This site asks a binder to cover a patch of leucines, alanines and other nonpolar side chains, spread over helices, strands and loops, while accommodating the polar backbone and charged residues around it. Burying the greasy surface is generally favorable, but any polar group buried along with it loses water and needs a new partner. The target is the UPF0102 protein LY56_00709 from Rhodobacterales, possibly just one domain of it.

Target sequence: MRQERNYHAGLAAETSVLRQYLAAGYALLAQRFRGDQGEIDLILQRGDDVIFVEVKKSRTFEAAALRLGSRQIARILDTASEFLGTQPRGQLTPTRFDVALVNSVGEVTVLENALAP

Starting minibinder, 90 residues: SKLTKKELELARTQLIMLIKLFLKKKIEEIKEKGFSKKEAFEATQKNLKEAFNIFKKVKEREPELFPEGENLEELAKKIFDEVFEKVMNQ

The predicted pose of the binder on its target:
């Protein structure tokens, strides 16, 4: 068994988030995609858009805000760019970055377009 | 290491969205108790202060997320007023 970021504890949260996206009509492209600089928890597609999702276990929104890190975002952007290099339109692919928060009772809150212009 | 302008803008956007969700949840909890708009406003002023304190703590750690000279109390109040009106108007 390969352990990354508390694999067993994180799998339930990621599964709950993935189910919510699938129910909303998204298709899974990759799960736990690893690049040179980091890993992206979920990569989904809806139409022409590629959606990168970071799943965070956080009991409260204020706790998530207090733990926000620009370096984590930089790693996510670098890793997303690596993934896009594998796509037909490359870096021109329409993209969206979401953050999914999962609280202690398994409720999912999605911050869509958390990195939008 | 230095962060790009894009990385800083995206981190700030995410921070603001998280603060808005924090405030939305707190204001919704008060609204569900059946308070008048005036009572709800008064009851959630502590949450405005919490939002301000979160901005202060994040700025201490990552000052580059905030324009030089930005008034964090005014930022928190602007966000609070926006969210409060949206929640109370449905």
């Amino acid at each position: 068994m390969r352990q990354e970021r508390n694999y067993h504890a994180g799998l339930a949260a990621e599964t709950s988030v993935l189910r919510q996206y699938l129910a909303a009509g998204y298709a899974l492209l990759a799960q736990r995609f690893r690049g040179d600089q980091g890993e992206i928890d979920l990569i989904l597609q809806r139409g022409d858009d590629v959606i990168f999702v970071e799943v965070k276990k956080s009991r409260t929104f204020e706790a998530a805000a207090l733990r926000l890190g620009s370096r984590q975002i930089a790693r996510i952007l670098d890793t997303a760019s690596e993934f896009l290099g594998t796509q037909p339109r490359g870096q021109l692919t329409p993209t969206r970055f979401d953050v999914a928060l999962v609280n202690s009772v398994g409720e999912v809150t999605v911050l869509e377009n958390a990195l939008a212009p | 290491s230095k962060l790009t302008k894009k990385e800083l803008e995206l981190a700030r956007t995410q921070l603001i969205m998280l603060i808005k969700l924090f405030l939305k949840k707190k204001i919704e909890e008060i609204k569900e108790k059946g308070f008048s708009k005036k009572e709800a406003f008064e009851a959630t002023q502590k949450n405005l202060k919490e939002a301000f304190n979160i901005f202060k703590k994040v700025k201490e750690r990552e000052p580059e997320l905030f324009p030089e000279g930005e008034n964090l109390e005014e930022l928190a109040k602007k966000i609070f007023d926006e969210v409060f009106e949206k929640v109370m108007n449905q």

All structures and outcomes here are computed, and none comes from measurement. Each design adds mutations to the template, meaning the best sequence so far, and is compared with it. Mutated residues always belong to the binder.

## Design 1: Glu62 to Asn

The Glu62 to Asn variant is dropped, as it is predicted to bind worse than the starting template. The binder's Glu62 sits in a loop and hydrogen-bonds to target Ser70, including its backbone. Asparagine is shorter and uncharged, so it may not sustain those bonds, though the variant gives no reliable pose to check.

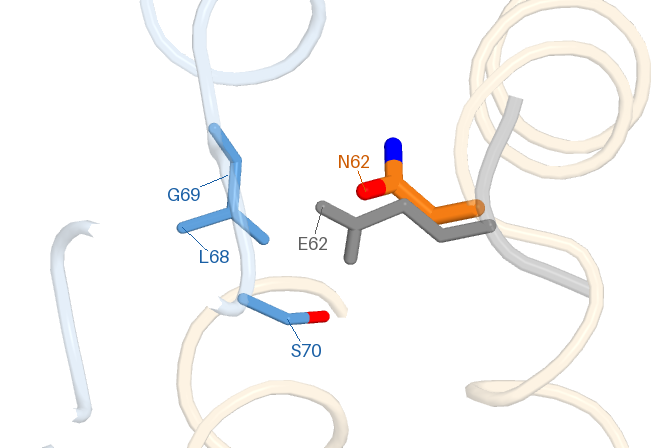
Glu62 to Asn, with the old side chain in gray, the new one in orange, and target Leu68, Gly69 and Ser70 in blue. These views use one predicted model apiece and draw its polar contacts as dashes; a bond that most other predictions lack is treated as absent in the text.

## Design 2: Met17 to His, Lys25 to Ile

Once Met17 to His and Lys25 to Ile are in the sequence, predicted affinity is lower. Both positions lie on the binder's first helix, where Met17 rests against target Leu111, Asn113 and Ala114, and Lys25 against target Phe61. The variant's placement is uncertain, and the loss cannot be assigned to either mutation.

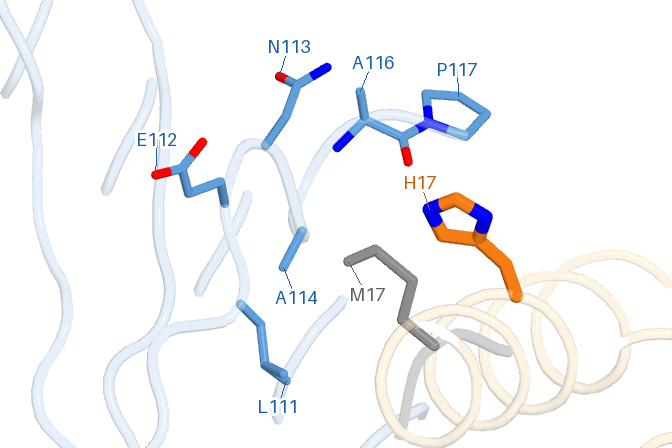
Met17 to His, with target Leu111, Asn113 and Ala114.

## Design 3: Arg61 to Glu

The takeaway for Arg61 to Glu is that modelled binding deteriorates. From the second helix, Arg61 hydrogen-bonds to the backbone of target Leu66 and Leu68. Arginine can donate to backbone carbonyls and glutamate cannot, a likely explanation even though no dependable complex emerges.

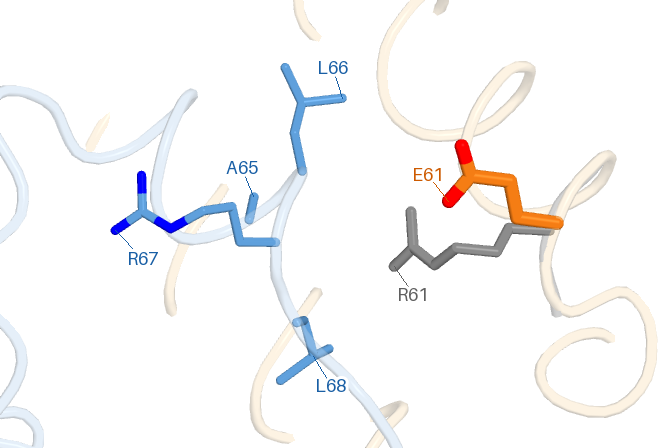
Arg61 to Glu, overlaid on the template's pose, with target Leu66, Arg67 and Leu68.

## Design 4: Leu10 to Glu, Arg61 to Glu

For the binder in complex with the target, Leu10 to Glu with Arg61 to Glu is predicted to reduce affinity. The template's Leu10, on the first helix, touches target Leu77 and Leu115, poor company for a carboxylate. The binding mode is unresolved, however, and Glu61 is already unfavorable alone.

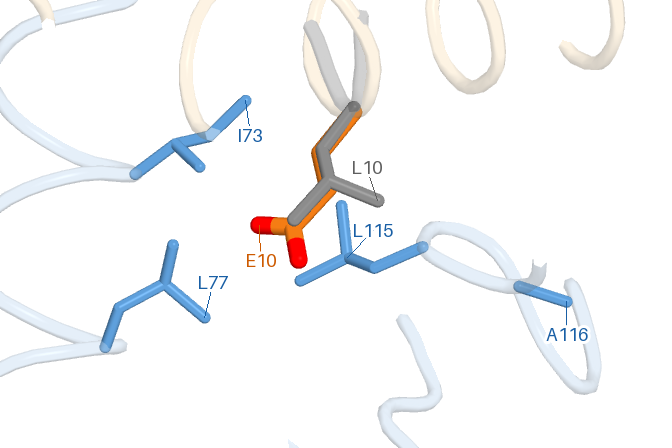
Leu10 to Glu, overlaid on the template's pose, with target Ile73, Leu77 and Leu115.

## Design 5: Leu3 to Phe, Gln14 to Leu

With Leu3 to Phe and Gln14 to Leu in place, the binder is predicted to outbind the template by a wide margin. Phe3, in the opening loop, keeps the contacts with target Ser70 and Arg71 and adds Ala74. On the first helix, Leu14 meets target Leu68 as glutamine does, and Leu10 now reaches target Ile73.

Replacing an amide with hydrocarbon beside a leucine plausibly makes burial cheaper, but the two contributions are not separated. Both mutations enter the template.

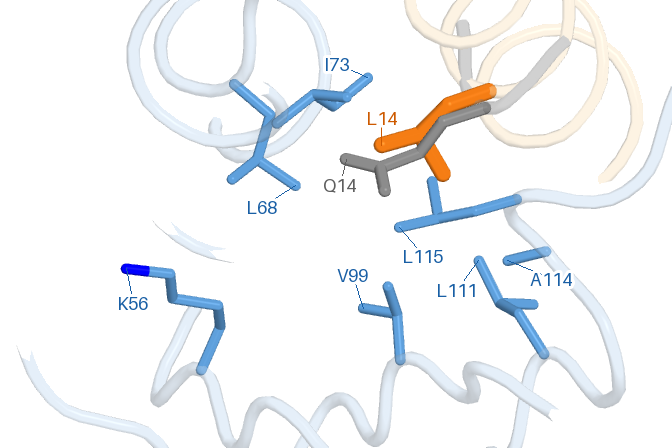
Gln14 to Leu, with target Leu68, Ile73, Val99 and Leu115.

## Design 6: Met17 to Leu, Leu21 to Ile

The variant with Met17 to Leu and Leu21 to Ile is set aside, with far worse predicted binding. Met17 lies against target Leu111 and Ala114, whereas Leu17 only grazes Leu111. A helical turn away, Ile21 retains leucine's contacts with target Phe61 and Leu111. Lost reach at 17 is the visible difference, though altered branching at 21 may also matter.

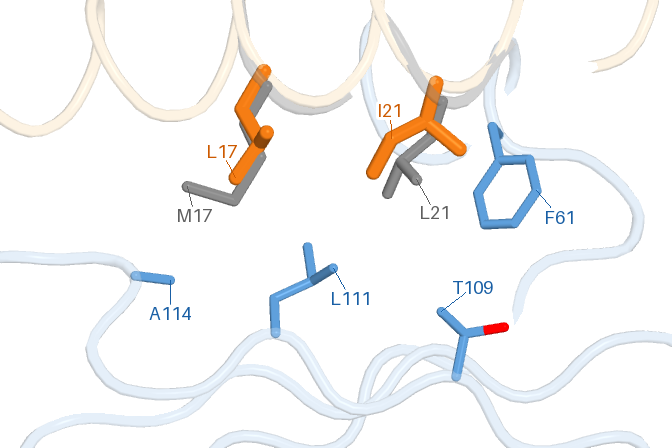
Met17 to Leu and Leu21 to Ile, with target Phe61, Leu111 and Ala114.

## Design 7: Phe3 to Gly, Leu21 to Lys

Once Phe3 to Gly and Leu21 to Lys are in, expected affinity is about the same, and the template stays. Gly3 gives up the ring's packing and just brushes target Ser70. Lys21 still meets target Phe61 and Leu111, presumably through its hydrocarbon stem.

Other shifts may compensate for the missing ring. Binder Leu10 gains target Pro117, and two like-charge pairings disappear: binder Lys2 with target Arg71, and binder Glu7 with target Asp78.

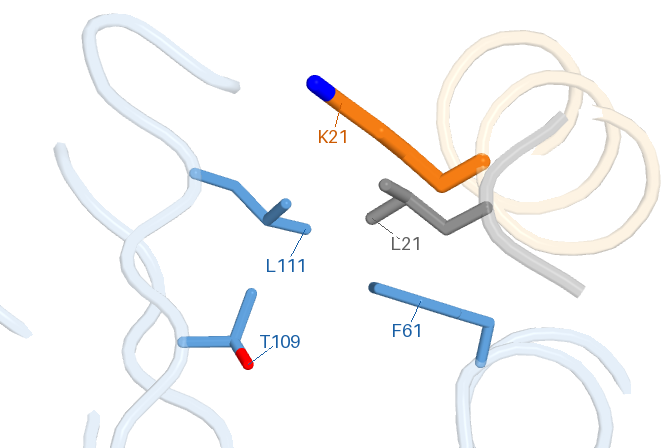
Leu21 to Lys, with target Phe61, Thr109 and Leu111.

## Design 8: Leu10 to Asn, Met17 to Tyr

The takeaway for Leu10 to Asn with Met17 to Tyr is that predicted binding improves, and both carry forward. Asn10 keeps target Leu115 but loses Ile73, while Tyr17 covers target Leu111 and Ala114 just as methionine does. Binder Lys25 also leaves target Phe61. These contacts do not explain the gain.

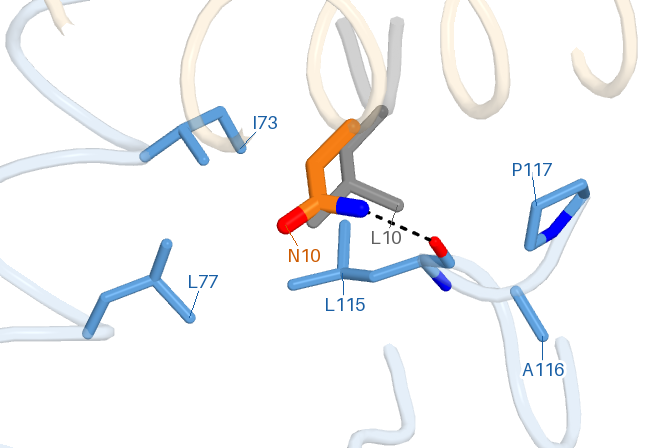
Leu10 to Asn, with target Ile73, Leu77 and Leu115.

## Design 9: Tyr17 to Val, Glu62 to Gln

In the modelled complex, Tyr17 to Val with Glu62 to Gln is a strongly affinity-reducing change. No trustworthy pose results. Valine may be too short to replace tyrosine against target Leu111 and Ala114, and neutral glutamine may accept hydrogen bonds from target Ser70 less well than glutamate. Either could be responsible.

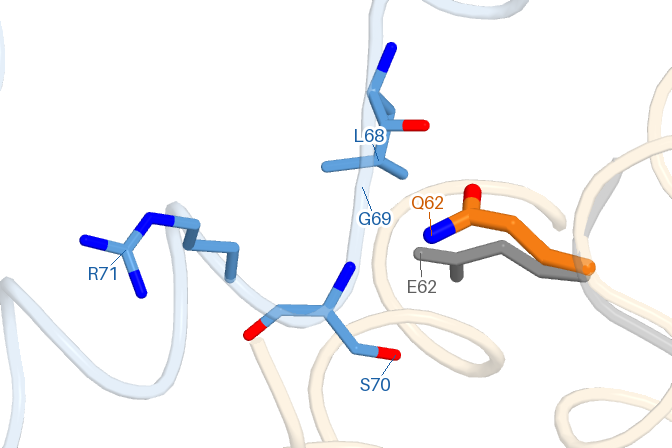
Glu62 to Gln, overlaid on the template's pose, with target Gly69, Ser70 and Arg71.

## Design 10: Leu14 to Lys, Leu15 to Val

With Leu14 to Lys and Leu15 to Val in place, the binder is predicted to fall far short of the template. Leu14 nestles among target Leu68, Val99 and Leu115, and Leu15 touches target Ala65. Burying a charge in that cluster is probably costly, and valine is smaller and less suited to a helix. The variant's own contacts are uncertain.

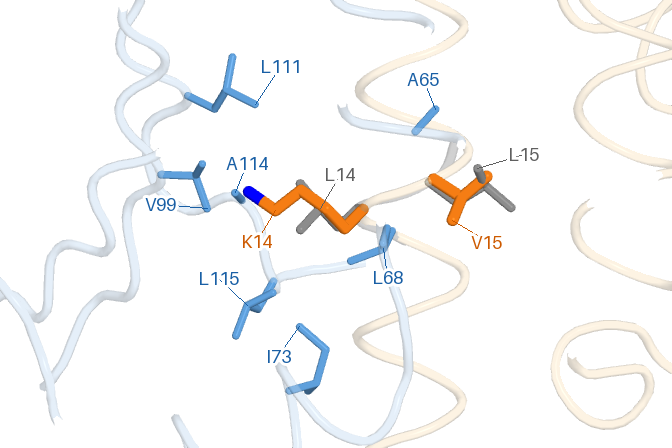
Leu14 to Lys and Leu15 to Val, overlaid on the template's pose, with target Ala65, Leu68, Val99 and Leu115.

## Design 11: Glu7 to Arg, Ala11 to Phe

The variant with Glu7 to Arg and Ala11 to Phe is dropped, its computed binding far worse. On the template's first helix, Glu7 touches target Ala74 near Asp78, and Ala11 faces target Ser70. Arginine should relieve the charge repulsion, but either larger side chain could crowd the target helix. Without a credible pose, this remains conjecture.

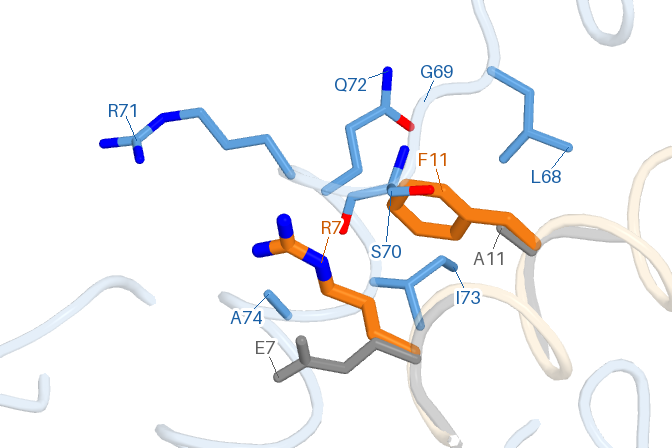
Glu7 to Arg and Ala11 to Phe, overlaid on the template's pose, with target Ser70, Ile73 and Ala74.

## Design 12: Phe3 to Leu, Arg61 to Glu

Once Phe3 to Leu and Arg61 to Glu are in the sequence, predicted affinity is much lower. The binder cannot be placed reliably. It gives up both the ring against target Ser70, Arg71 and Ala74 and the donor to the backbone of target Leu66 and Leu68. The loss agrees with design 3, leaving leucine's share unknown.

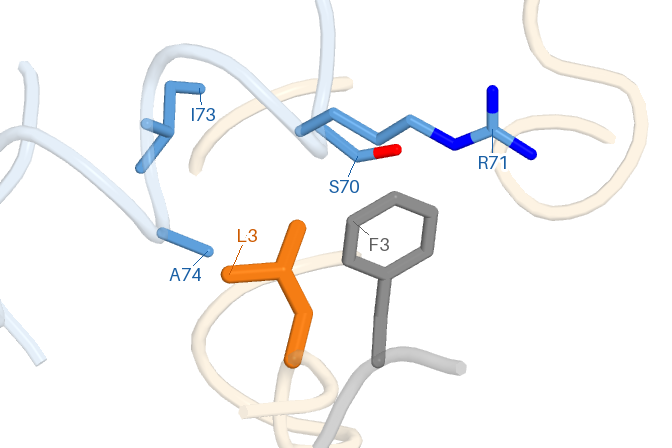
Phe3 to Leu, with target Ser70, Arg71 and Ala74.

## Design 13: Asn10 to Gln, Leu14 to Met

For Asn10 to Gln with Leu14 to Met, the takeaway is that modelled binding deteriorates sharply. Gln10 still touches target Leu115. Met14 keeps target Leu68 and Leu115 and trades Val99 for Ile73, while binder Ile54 loses target Leu66. Longer, more flexible side chains may cost more to order, but such modest contact changes hardly account for so large a drop.

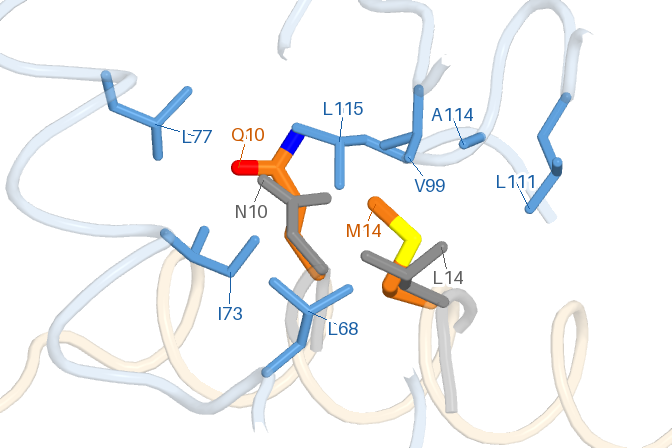
Asn10 to Gln and Leu14 to Met, with target Leu68, Ile73, Val99 and Leu115.

## Design 14: Asn10 to Glu

For the binder on its target, Asn10 to Glu is predicted to reduce affinity greatly. Asn10 lies against target Leu115, and the variant has no well-defined pose. Since leucine and asparagine both serve here in templates, the likely problem is a charge, or added length, beside a nonpolar surface.

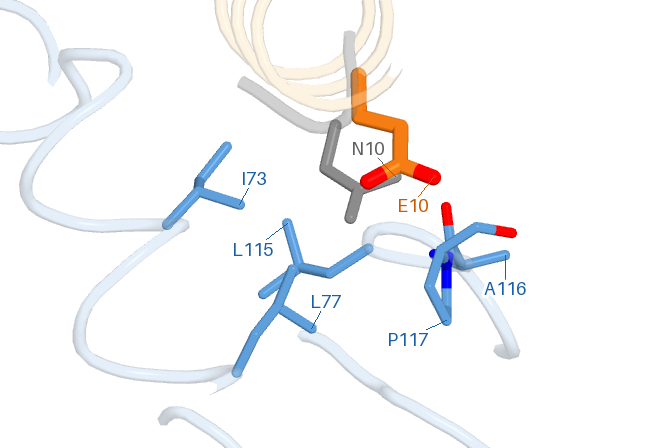
Asn10 to Glu, with target Ile73, Leu77 and Leu115.

## Design 15: Phe3 to His

With Phe3 to His in place, the binder is expected to underperform the template severely. The smaller, more polar ring replaces one that spans target Ser70, Arg71 and Ala74, and the resulting complex is uncertain. Lost packing alone is an incomplete explanation, because glycine is tolerated here alongside Lys21 in design 7.

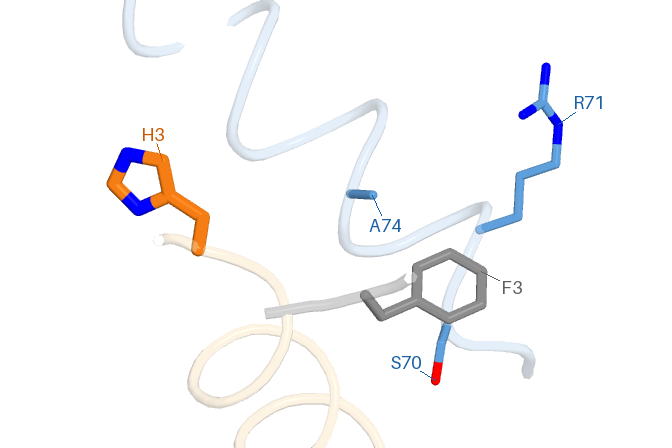
Phe3 to His, overlaid on the template's pose, with target Ser70, Arg71 and Ala74.

## Design 16: Glu7 to Tyr, Leu8 to Phe

The variant with Glu7 to Tyr and Leu8 to Phe is not kept, as its predicted binding is worse. Tyr7 retains target Ala74, adds Leu77 and replaces the like-charge approach to Asp78 with a hydrogen bond. Phe8 settles on target Ser70, which Leu8 only skims, while binder Phe3 loses that serine. The apparent gains may therefore come at the expense of the existing fit.

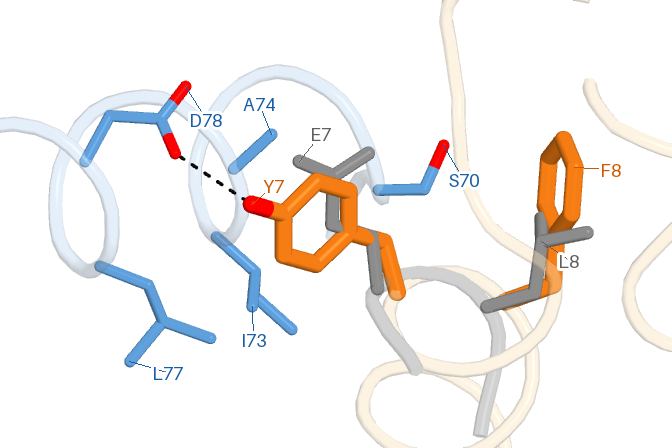
Glu7 to Tyr and Leu8 to Phe, with target Ser70, Ala74, Leu77 and Asp78.

## Design 17: Ile54 to Tyr

Once Ile54 to Tyr is in the sequence, computed affinity is far lower. Ile54, on the second helix, fits against the target's Glu62 and Leu66. A long aromatic side chain may not have room between the helices, although there is no convincing pose to show a clash.

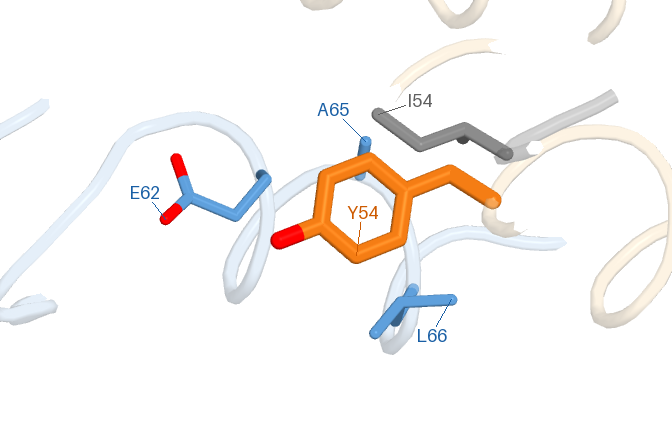
Ile54 to Tyr, with target Glu62, Ala65 and Leu66.

## Design 18: Glu7 to Val

The takeaway for Glu7 to Val is a steep decline in predicted binding. Val7 contacts target Ser70 and Ile73 instead of Ala74, and binder Phe3 loses target Ser70, Arg71 and Ala74. The mutation seems to reseat this end of the binder, outweighing any relief from removing a negative charge near target Asp78.

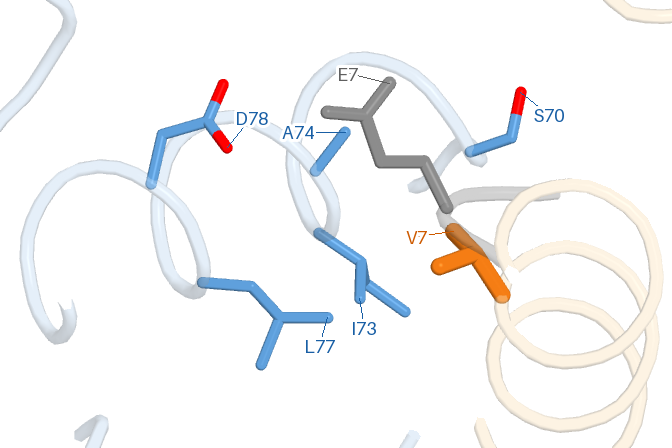
Glu7 to Val, with target Ser70, Ile73, Ala74 and Asp78.

## Design 19: Tyr17 to Asn

For the binder in complex with the target, Tyr17 to Asn is predicted to enhance affinity, and it joins the template. Tyrosine lies against target Leu111 and Ala114. Asparagine keeps Leu111 and hydrogen-bonds to the backbone of target Ala114 and Ala116, so its compact amide probably supplies partners for this loop's polar groups.

Binder Thr13 also gains target Leu115 and Ala116, and Leu14 gains target Ile73. Binder Phe3 and Leu15 lose target Ala74 and Ala65, respectively, and Glu7 is no longer close to target Asp78.

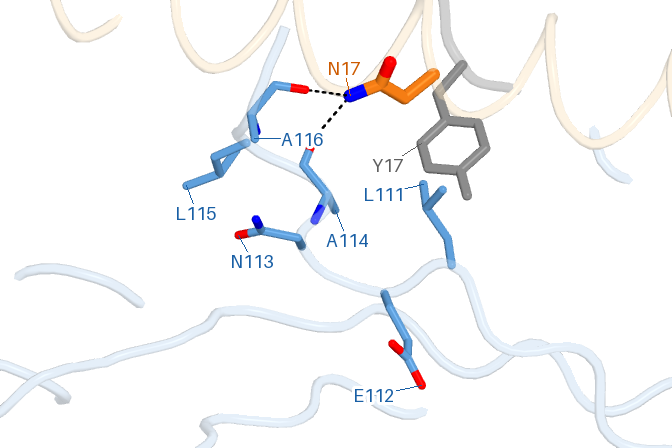
Tyr17 to Asn, with target Leu111, Ala114, Leu115 and Ala116.

## What the target asks of a binder

Design 19 ranks best overall and is predicted to bind far better than the start, with a confidently modelled interface. It carries Leu3 to Phe, Leu10 to Asn, Gln14 to Leu and Met17 to Asn.

Final sequence: SKFTKKELENARTLLINLIKLFLKKKIEEIKEKGFSKKEAFEATQKNLKEAFNIFKKVKEREPELFPEGENLEELAKKIFDEVFEKVMNQ

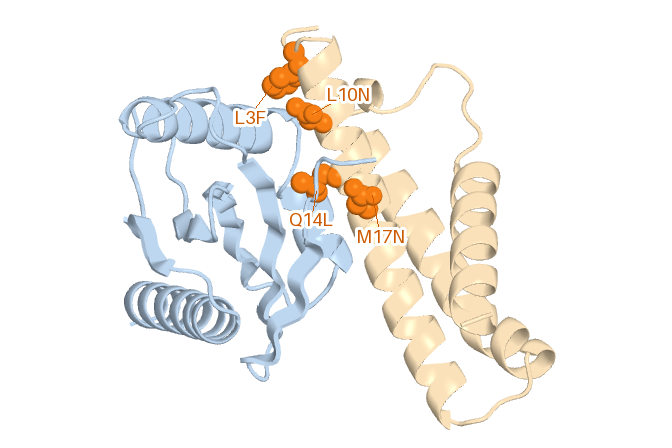
The final complex, with the target in pale blue, the binder in pale orange and side chains that differ from the start as orange spheres.

The predictions favor a first helix that combines nonpolar packing with backbone recognition. Binder Leu14 sits among target Leu68, Ile73, Ala114 and Leu115, while Asn17, the only gain isolated by a single mutation, bonds to the loop backbone. Binder Leu18, Leu21 and Phe22 together cover target Phe61, Ala65 and Leu111, though 18 and 22 are untested and 21 accepts lysine in one pairing.

Around that center, the favored binder has Phe3, Glu7 and a small Ala11 along target residues 70 to 74, and a short, neutral Asn10 beside target Leu115. It also keeps Arg61 as a donor to the backbone of target Leu66 and Glu62 as an acceptor for target Ser70. Binder Ile54 rests against the target's own Glu62, which forms a salt bridge with binder Lys57.

Single mutations argue against glutamate at 10 or 61, histidine at 3, valine at 7, tyrosine at 54 and asparagine at 62. Paired mutations suggest, less firmly, avoiding charge at 14 and bulk at 11. Overall, the predictions favor hydrocarbon in the nonpolar cluster, hydrogen-bonding side chains where the target exposes its backbone, and restraint with bulk where the helices already meet.